The target is small ribosomal subunit protein bS16.

Target sequence: MVRLRLTRVGKKKQPSYRLVAANSTSPRDGRFIEILGHYNPLTDPPTVVFKEDKILAWLQKGAQPTDAVKQLLVTGGIWQKFTGKEHKWPEPPKQEPAPSPAPEASVPSEAVKEPVETA

Starting nanobody, numbered sequentially along the chain: QVQLVESGGGLVQAGDSLTLSCAASGRTDSIGAMGWFRQHPGKEREFVASINWRDGSTYYADSVKGRFTISRDDVKNMVYLQMNSLKPEDTAVYYCAASFLDYPMRYEKWYPYWGQGTQVTVSS

Co-folded model of the target and the binder:
């Protein structure tokens, strides 16, 4: 089985990755079949350079991306070209303040009578 | 599918400390990083902090550096935000977020999973 996975190539404090096609029996940092791109998370904005045609060809042959690779392919639109469908992650919540506790019970304004005046 | 639930928000005084927690469940073995974002009333959500799940590296927004600390418990799949020396401008809804990437950093689009948010209010 062929996997599409990220392999780290950066220094200890400078992570950088290649996207590769590799046999699932190959060691993580060992042999790979083909380099499909690179990903540098430390640039601003992050650098994502993928060889789209090669990635689509591997996906059509049944190559299985890791969850991290799939996330990058979805964000970059390549996954959607492969499936022919839109893909969106759930929308983050917006402008929602912390919910109040249970609504305060209505206080009946006339339920409590004042004490009788004048002793 | 990853589910995130924040807790620990509340009303505090300026100068106080508060710890937020976020519990992750579901496909937690694929998480590469988790982070915290916040949204002030009427404003865009902004990055607060992130932590790499594998090596524990942390990254902070400049506005919270030195005051906030992100940490993790990878056995319980929890992430924490210790907030010290709180200021009224820290008042916001705080959101926990998770990514399958190891280093999504401050980029909201790299976090596909989000909690519901927890309110932090800091009175002067």
């Amino acid at each position: 089985m062929v996997r599409l996975r990220l392999t780290r190539v950066g220094k200890k404090k400078q992570p950088s990755y290649r996207l590769v096609a590799a046999n699932s029996t190959s060691p993580r940092d060992g042999r790979f079949i083909e380099i499909l791109g690179h990903y540098n998370p430390l640039t601003d904005p992050p650098t994502v350079v993928f060889k789209e045609d090669k990635i689509l060809a591997w996906l059509q042959k049944g190559a299985q991306p890791t969850d991290a690779v799939k996330q990058l392919l979805v964000t970059g639109g390549i996954w959607q070209k492969f499936t022919g469908k839109e893909h969106k992650w759930p929308e983050p919540p917006k402008q929602e303040p912390a919910p109040s506790p249970a609504p305060e019970a209505s206080v009946p304004s006339e339920a409590v009578k004042e004490p009788v005046e004048t002793a | 599918q990853v589910q995130l639930v924040e807790s620990g928000g509340g009303l505090v005084q300026a100068g106080d400390s508060l710890t937020l927690s976020c519990a992750a469940s579901g496909r937690t073995d694929s998480i590469g990083a988790m982070g915290w974002f916040r949204q002030h009333p009427g404003k865009e959500r902004e990055f607060v902090a992130s932590i790499n799940w594998r090596d524990g590296s942390t990254y902070y927004a400049d506005s919270v550096k030195g005051r906030f600390t992100i940490s993790r418990d990878d056995v319980k799949n929890m992430v924490y935000l210790q907030m010290n020396s709180l200021k009224p401008e820290d008042t916001a809804v705080y959101y926990c977020a998770a990514s399958f990437l190891d280093y999504p950093m401050r980029y909201e689009k790299w976090y596909p999973y989000w909690g519901q948010g927890t309110q932090v209010t800091v009175s002067s």

All structures and binding effects described here are computed predictions, not measurements.

## Mutant 1: Leu101→Ile

Leu101→Ile, in the binder's CDR3 loop, ranks better than the starting design and becomes the running best. Leucine lies against target Tyr39, Ala68, Gln71 and Leu72, and isoleucine keeps all but Tyr39. Neighbouring binder Asp102 gains packing against target Tyr17 and a backbone hydrogen bond to Tyr39, so the benefit may come from how the loop settles.

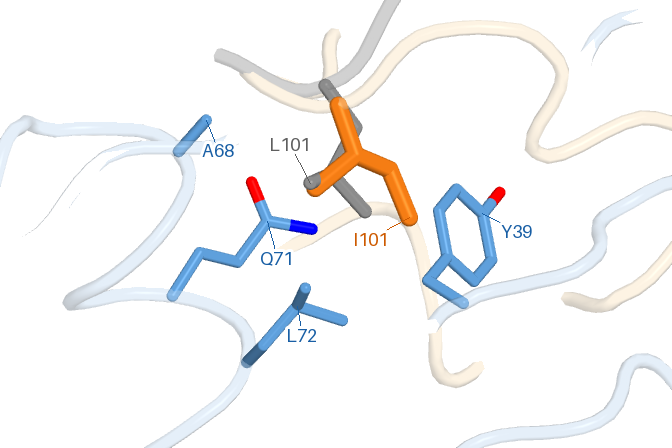
Leu101→Ile beside target Tyr39, Ala68, Gln71 and Leu72, with the old side chain gray, the new one orange and target residues blue. Each close-up shows one of several predicted models, with close polar atoms joined by dashes; a bond that most other predictions lack is treated as absent in the text.

## Mutant 2: Trp110→Tyr

With Trp110→Tyr in CDR3, the design ranks better, and the mutation is kept. The pose shifts, and the smaller ring trades target Val48 for Thr75 while retaining Pro46, Leu72 and the backbone hydrogen bond to Gln71. Tyrosine may fit this largely nonpolar patch more comfortably than tryptophan.

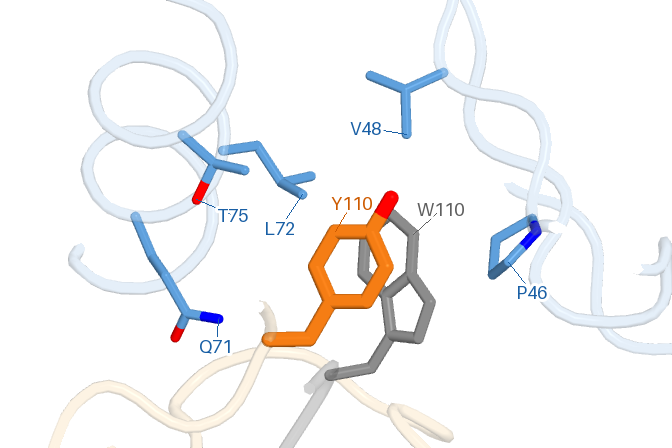
Trp110→Tyr with target Pro46, Val48, Gln71, Leu72 and Thr75.

## Mutant 3: Met105→Arg

The CDR3 mutation Met105→Arg ranks better and is carried forward. Methionine only grazes target Pro41 and Leu42, whereas arginine rests against Leu42 and hydrogen-bonds to the backbone of Pro41 and Thr43. Its guanidinium group probably helps by supplying donors for backbone carbonyls. As the pose shifts, binder Gln116 replaces Tyr95 against target Pro93.

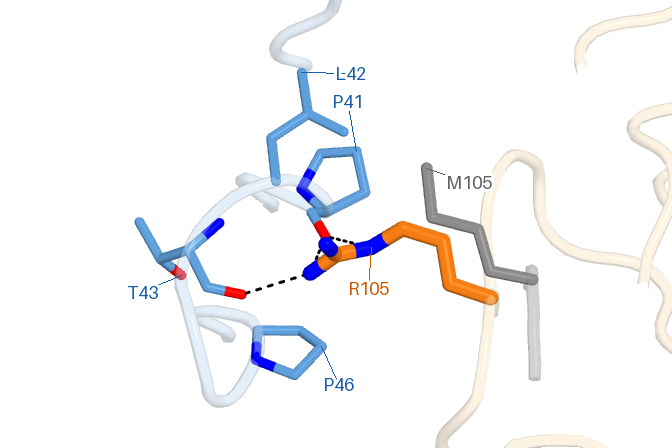
Met105→Arg near target Pro41, Leu42 and Thr43.

## Mutant 4: Pro112→Val

Pro112→Val, late in CDR3, ranks about the same, so the running best stands. Valine meets target Gln71 and Trp89 as proline does, suggesting that either small nonpolar residue serves. In the shifted pose, binder Phe100 reaches target Trp89, while binder Tyr110 leaves target Thr75.

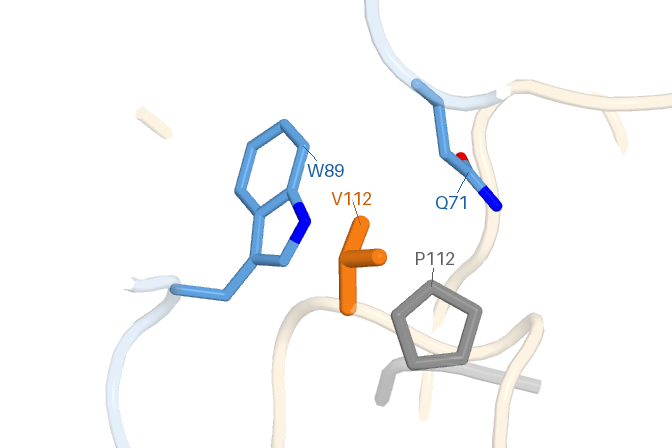
Pro112→Val beside target Gln71 and Trp89.

## Mutant 5: Pro112→Val and Tyr113→Leu

Together, Pro112→Val and Tyr113→Leu in CDR3 rank better, and both enter the running best. Tyr113 contacts target Trp89 and Pro90, but leucine keeps only Pro90. The pose shifts, with the other contact changes matching those of mutant 4. Since valine alone is neutral, the gain seems to need Leu113, by itself or in partnership with Val112. The contacts do not show why.

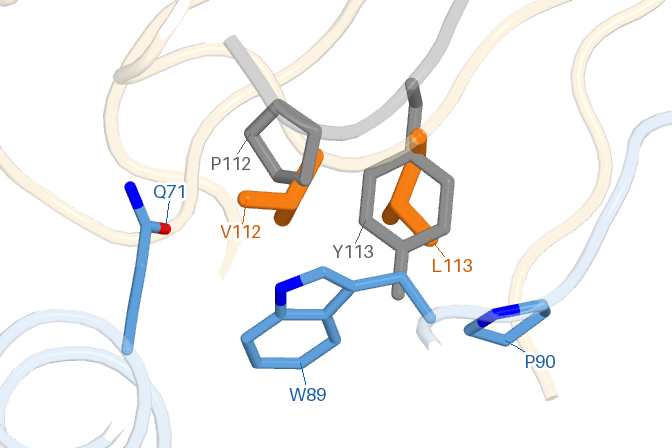
Pro112→Val and Tyr113→Leu with target Gln71, Trp89 and Pro90.

## Mutant 6: Arg105→Leu

Arg105→Leu in CDR3 ranks worse and is dropped. In the running best, arginine forms a salt bridge with target Asp44 in addition to its hydrogen bonds to the Pro41 and Thr43 backbone. Leucine's side chain can make neither kind of bond and merely brushes Pro41 and Leu42, which probably explains the decline. The pose also shifts, taking binder Leu113 off target Pro90.

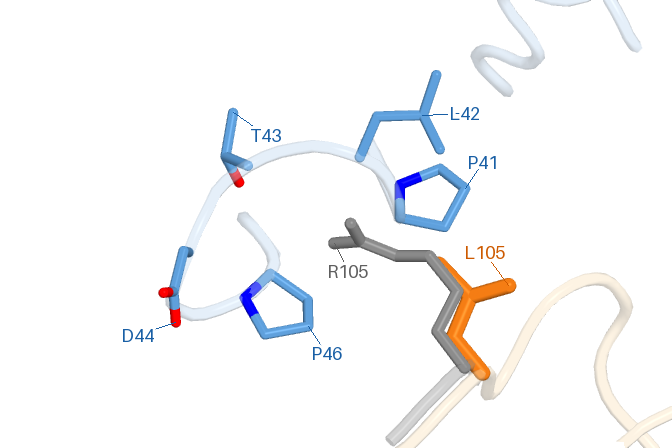
Arg105→Leu near target Pro41, Leu42, Thr43 and Asp44.

## Mutant 7: Ser99→Arg and Tyr110→Thr

The CDR3 pair Ser99→Arg and Tyr110→Thr ranks far worse, and neither is kept. Serine's hydrogen bond to target Gln71 gives way to a glancing contact from arginine. Threonine preserves the backbone bond to Gln71 but loses the ring's contacts with target Pro46 and Leu72. The pose shifts, and CDR1 rearranges its bonds around target Asp67. This mutant alone cannot separate the effects of the two mutations.

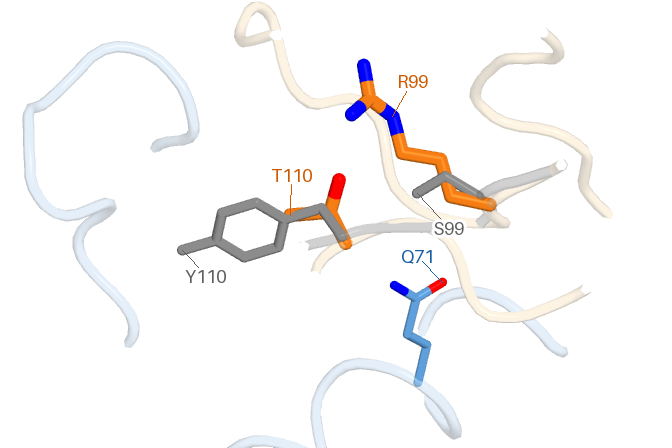
Ser99→Arg and Tyr110→Thr near target Gln71, with the old binder laid onto the new pose.

## Mutant 8: Tyr110→Arg

The design ranks worse with Tyr110→Arg in CDR3, so tyrosine stays. Arginine retains target Pro46 and the backbone hydrogen bond to Gln71, and it reaches Glu117, but it loses Leu72. Binder Asp102 also gives up its backbone bond to target Tyr39. A flexible, charged side chain appears to cover this nonpolar patch less well than a ring.

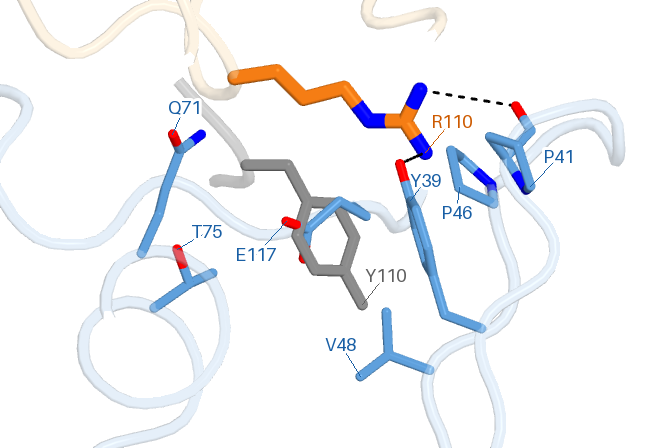
Tyr110→Arg among target residues including Pro46, Gln71 and Glu117.

## Mutant 9: Ile101→Thr

Ile101→Thr in CDR3 leaves the ranking essentially unchanged and is not adopted. Isoleucine, in the running best, touches target Tyr39, Ala68, Gln71 and Leu72, while the smaller threonine keeps Ala68 and Leu72. Binder Asp102 loses its backbone bond to target Tyr39. New contacts from binder Phe100 to target Ala68 and from binder Tyr103 to target Leu42 may offset these losses.

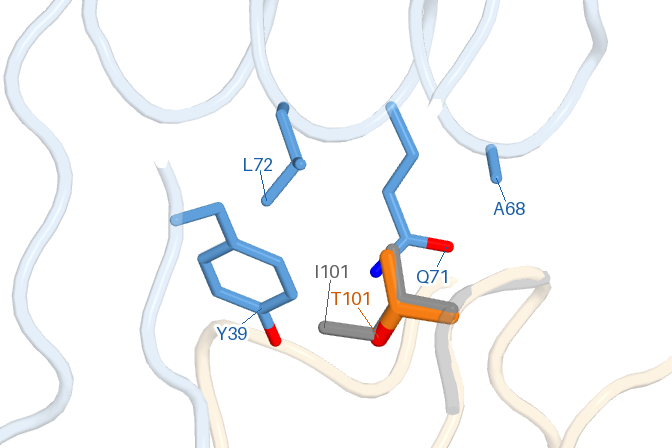
Ile101→Thr with target Tyr39, Ala68, Gln71 and Leu72.

## Mutant 10: Tyr107→Gln

Tyr107→Gln, also in CDR3, ranks worse than the running best and is set aside. Tyrosine hydrogen-bonds to target Asp44 and lies along Asp44, Pro45 and Pro46. Glutamine, in a shifted pose, holds only Pro46. Although it can donate hydrogen bonds, it lacks the flat aromatic face that likely suits these prolines and positions the hydroxyl.

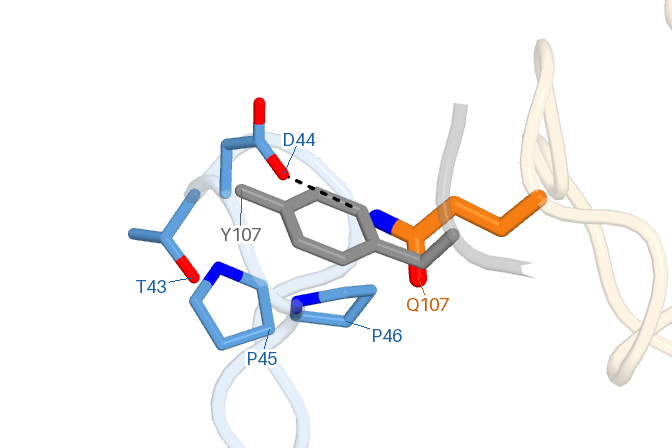
Tyr107→Gln beside target Thr43, Asp44, Pro45 and Pro46.

## Mutant 11: Arg105→Tyr

With Arg105→Tyr in CDR3, the design ranks far worse, and arginine is retained. The pose shifts, and tyrosine only skims target Pro41 and Leu42, without the bonds to the target backbone or the Asp44 salt bridge. Methionine, leucine and tyrosine all trail arginine, which suggests that the site rewards a long, positively charged hydrogen-bond donor more than bulk.

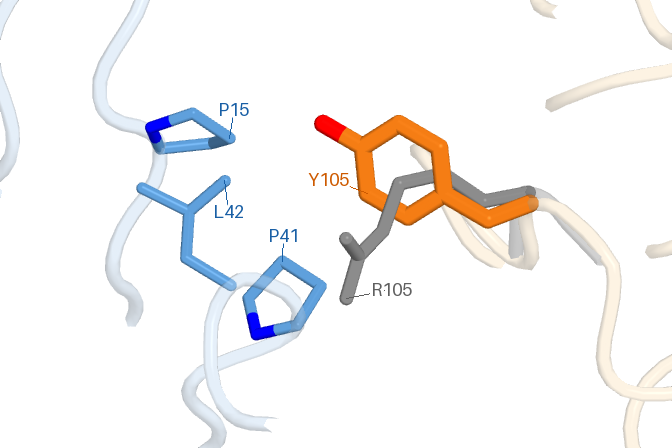
Arg105→Tyr near target Pro15, Pro41 and Leu42, with the old binder laid onto the new pose.

## Mutant 12: Ile101→Leu

Ile101→Leu restores the starting CDR3 residue and ranks about level with the running best, which keeps isoleucine. Both isomers contact target Tyr39, Ala68, Gln71 and Leu72, and binder Phe100 gains target Ala68. The advantage of isoleucine in mutant 1 thus seems to depend on the surrounding sequence, which has since changed.

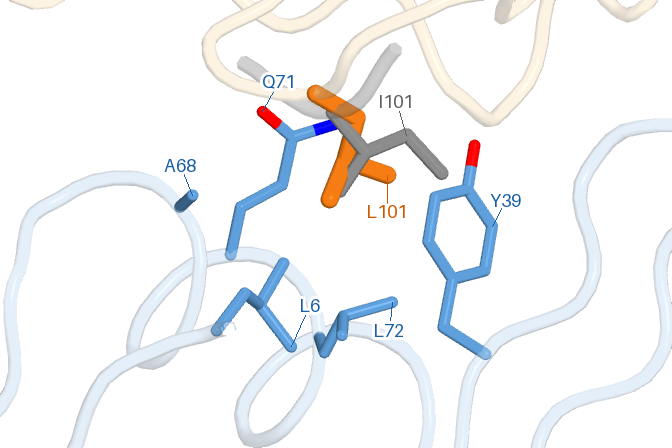
Ile101→Leu with target Leu6, Tyr39, Ala68, Gln71 and Leu72.

## Mutant 13: Phe100→Val and Ile101→Trp

Combining Phe100→Val and Ile101→Trp in CDR3 gives a design that ranks far worse, and both are discarded. In the running best, Phe100 sits against target Asp67, Gln71 and Trp89 and bonds to Gln71 through its backbone, while Ile101 occupies the adjoining patch. The mutant cannot be placed reliably on the target, so its contacts are unknown. Removing the phenyl ring, crowding the site with tryptophan, or both could be responsible.

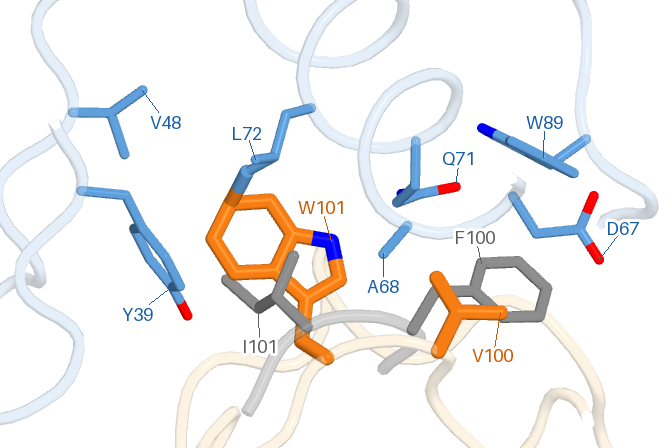
Phe100→Val and Ile101→Trp among target residues including Tyr39, Asp67, Gln71, Leu72 and Trp89.

## Mutant 14: Ile101→Tyr

Ile101→Tyr in CDR3 ranks far worse and is not kept. Tyrosine touches the same target residues as isoleucine: Tyr39, Ala68, Gln71 and Leu72. The pose shifts, however, with binder Leu113 leaving target Pro90 and binder Trp114 meeting target Pro92. These contacts hardly explain so large a drop. Given that leucine and threonine are tolerated, the ring may be too big for the space.

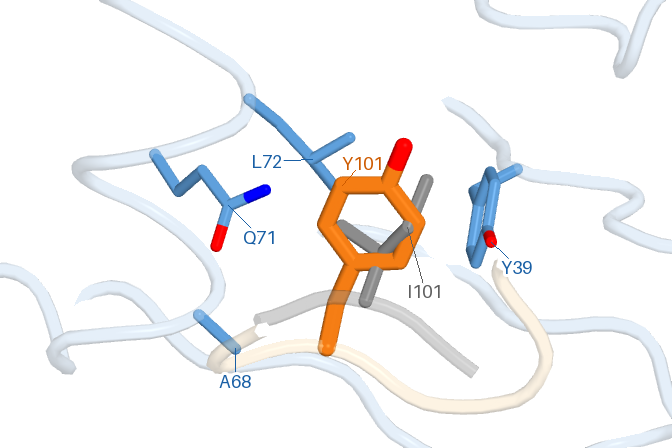
Ile101→Tyr beside target Tyr39, Ala68, Gln71 and Leu72.

## Mutant 15: Tyr59→Ala

In CDR2, Tyr59→Ala makes little difference to the ranking, and the running best is unchanged. Tyrosine has only marginal contact with target Leu42, and alanine has no consistent partner. That a whole ring can go without evident cost suggests this position is peripheral to the interface.

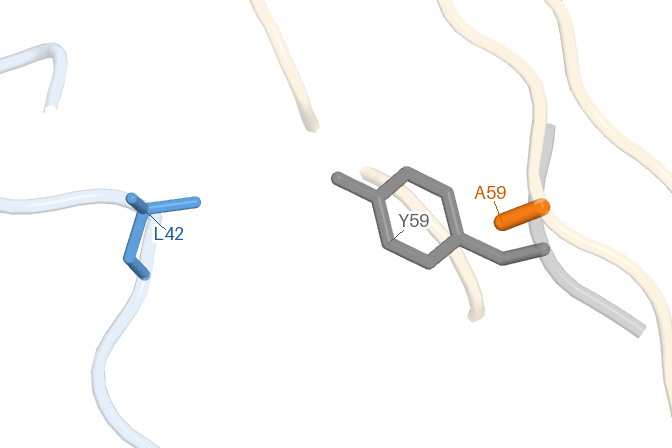
Tyr59→Ala near target Leu42.

## Mutant 16: Tyr110→Thr

On its own, the CDR3 mutation Tyr110→Thr ranks far worse and is rejected. The backbone hydrogen bond to target Gln71 survives, but packing against Pro46 and Leu72 disappears. In the shifted pose, binder Ile101 leaves target Tyr39, and binder Asp102 loses both its packing against target Tyr17 and its backbone bond to Tyr39. Threonine is probably too short to span the patch. It suffices for a large drop like that of mutant 7, leaving the effect of Ser99→Arg unresolved.

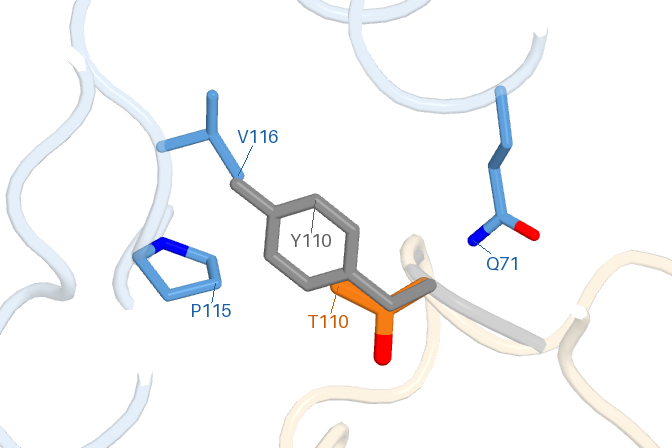
Tyr110→Thr near target Gln71, Pro115 and Val116, with the old binder laid onto the new pose.

## Mutant 17: Asp102→Ile

The design carrying Asp102→Ile in CDR3 ranks far worse, so aspartate remains. Aspartate lies against target Tyr17 and hydrogen-bonds to it, while its backbone bonds to Tyr39. Isoleucine loses all of this and instead touches target Pro41, with the binder in a different pose. The carboxylate, a good acceptor for a tyrosine hydroxyl, may help set the loop's position.

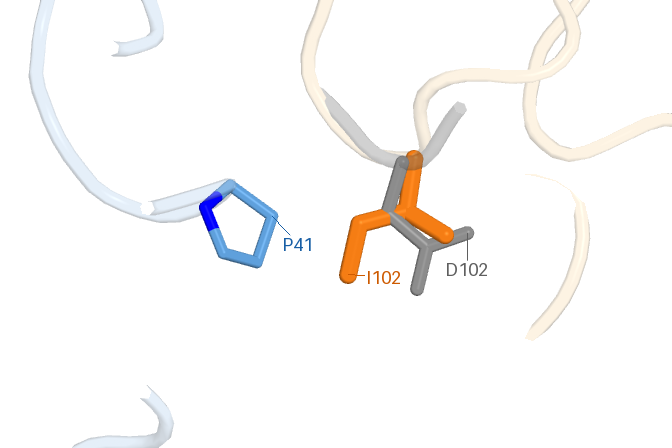
Asp102→Ile near target Pro41, with the old binder laid onto the new pose.

## Final design

The best design overall is mutant 5, which carries Leu101→Ile, Met105→Arg, Trp110→Tyr, Pro112→Val and Tyr113→Leu. It ranks far better than the starting nanobody, and its interface is predicted with confidence.

Final sequence: QVQLVESGGGLVQAGDSLTLSCAASGRTDSIGAMGWFRQHPGKEREFVASINWRDGSTYYADSVKGRFTISRDDVKNMVYLQMNSLKPEDTAVYYCAASFIDYPRRYEKYYVLWGQGTQVTVSS

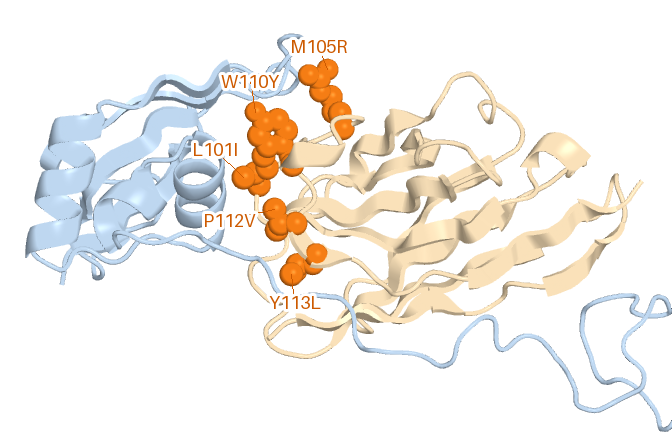
The whole final complex, with the target pale blue, the binder pale orange and the side chains that differ from the start as orange spheres.

## What the target wants from a binder

The predictions favor an interface carried by CDR3, with polar anchors around closely fitted nonpolar contacts. They favor arginine at binder position 105, for the target's Pro41 and Thr43 backbone and Asp44, and aspartate at 102, for target Tyr17. Tyrosine is preferred at 107, along target Asp44 to Pro46, and at 110, over target Pro46 and Leu72. Binder position 101 suits a modest side chain such as isoleucine, leucine or threonine, and Leu113 is favored alongside Val112. Binder Ser99 and Phe100 engage target Gln71 in the model, though neither is tested alone, while binder Tyr59 appears dispensable.

The predictions argue against a large aromatic residue at binder position 101, a nonpolar replacement for Asp102, uncharged substitutes for Arg105, and removing the ring at 107 or 110, especially for a short side chain at 110.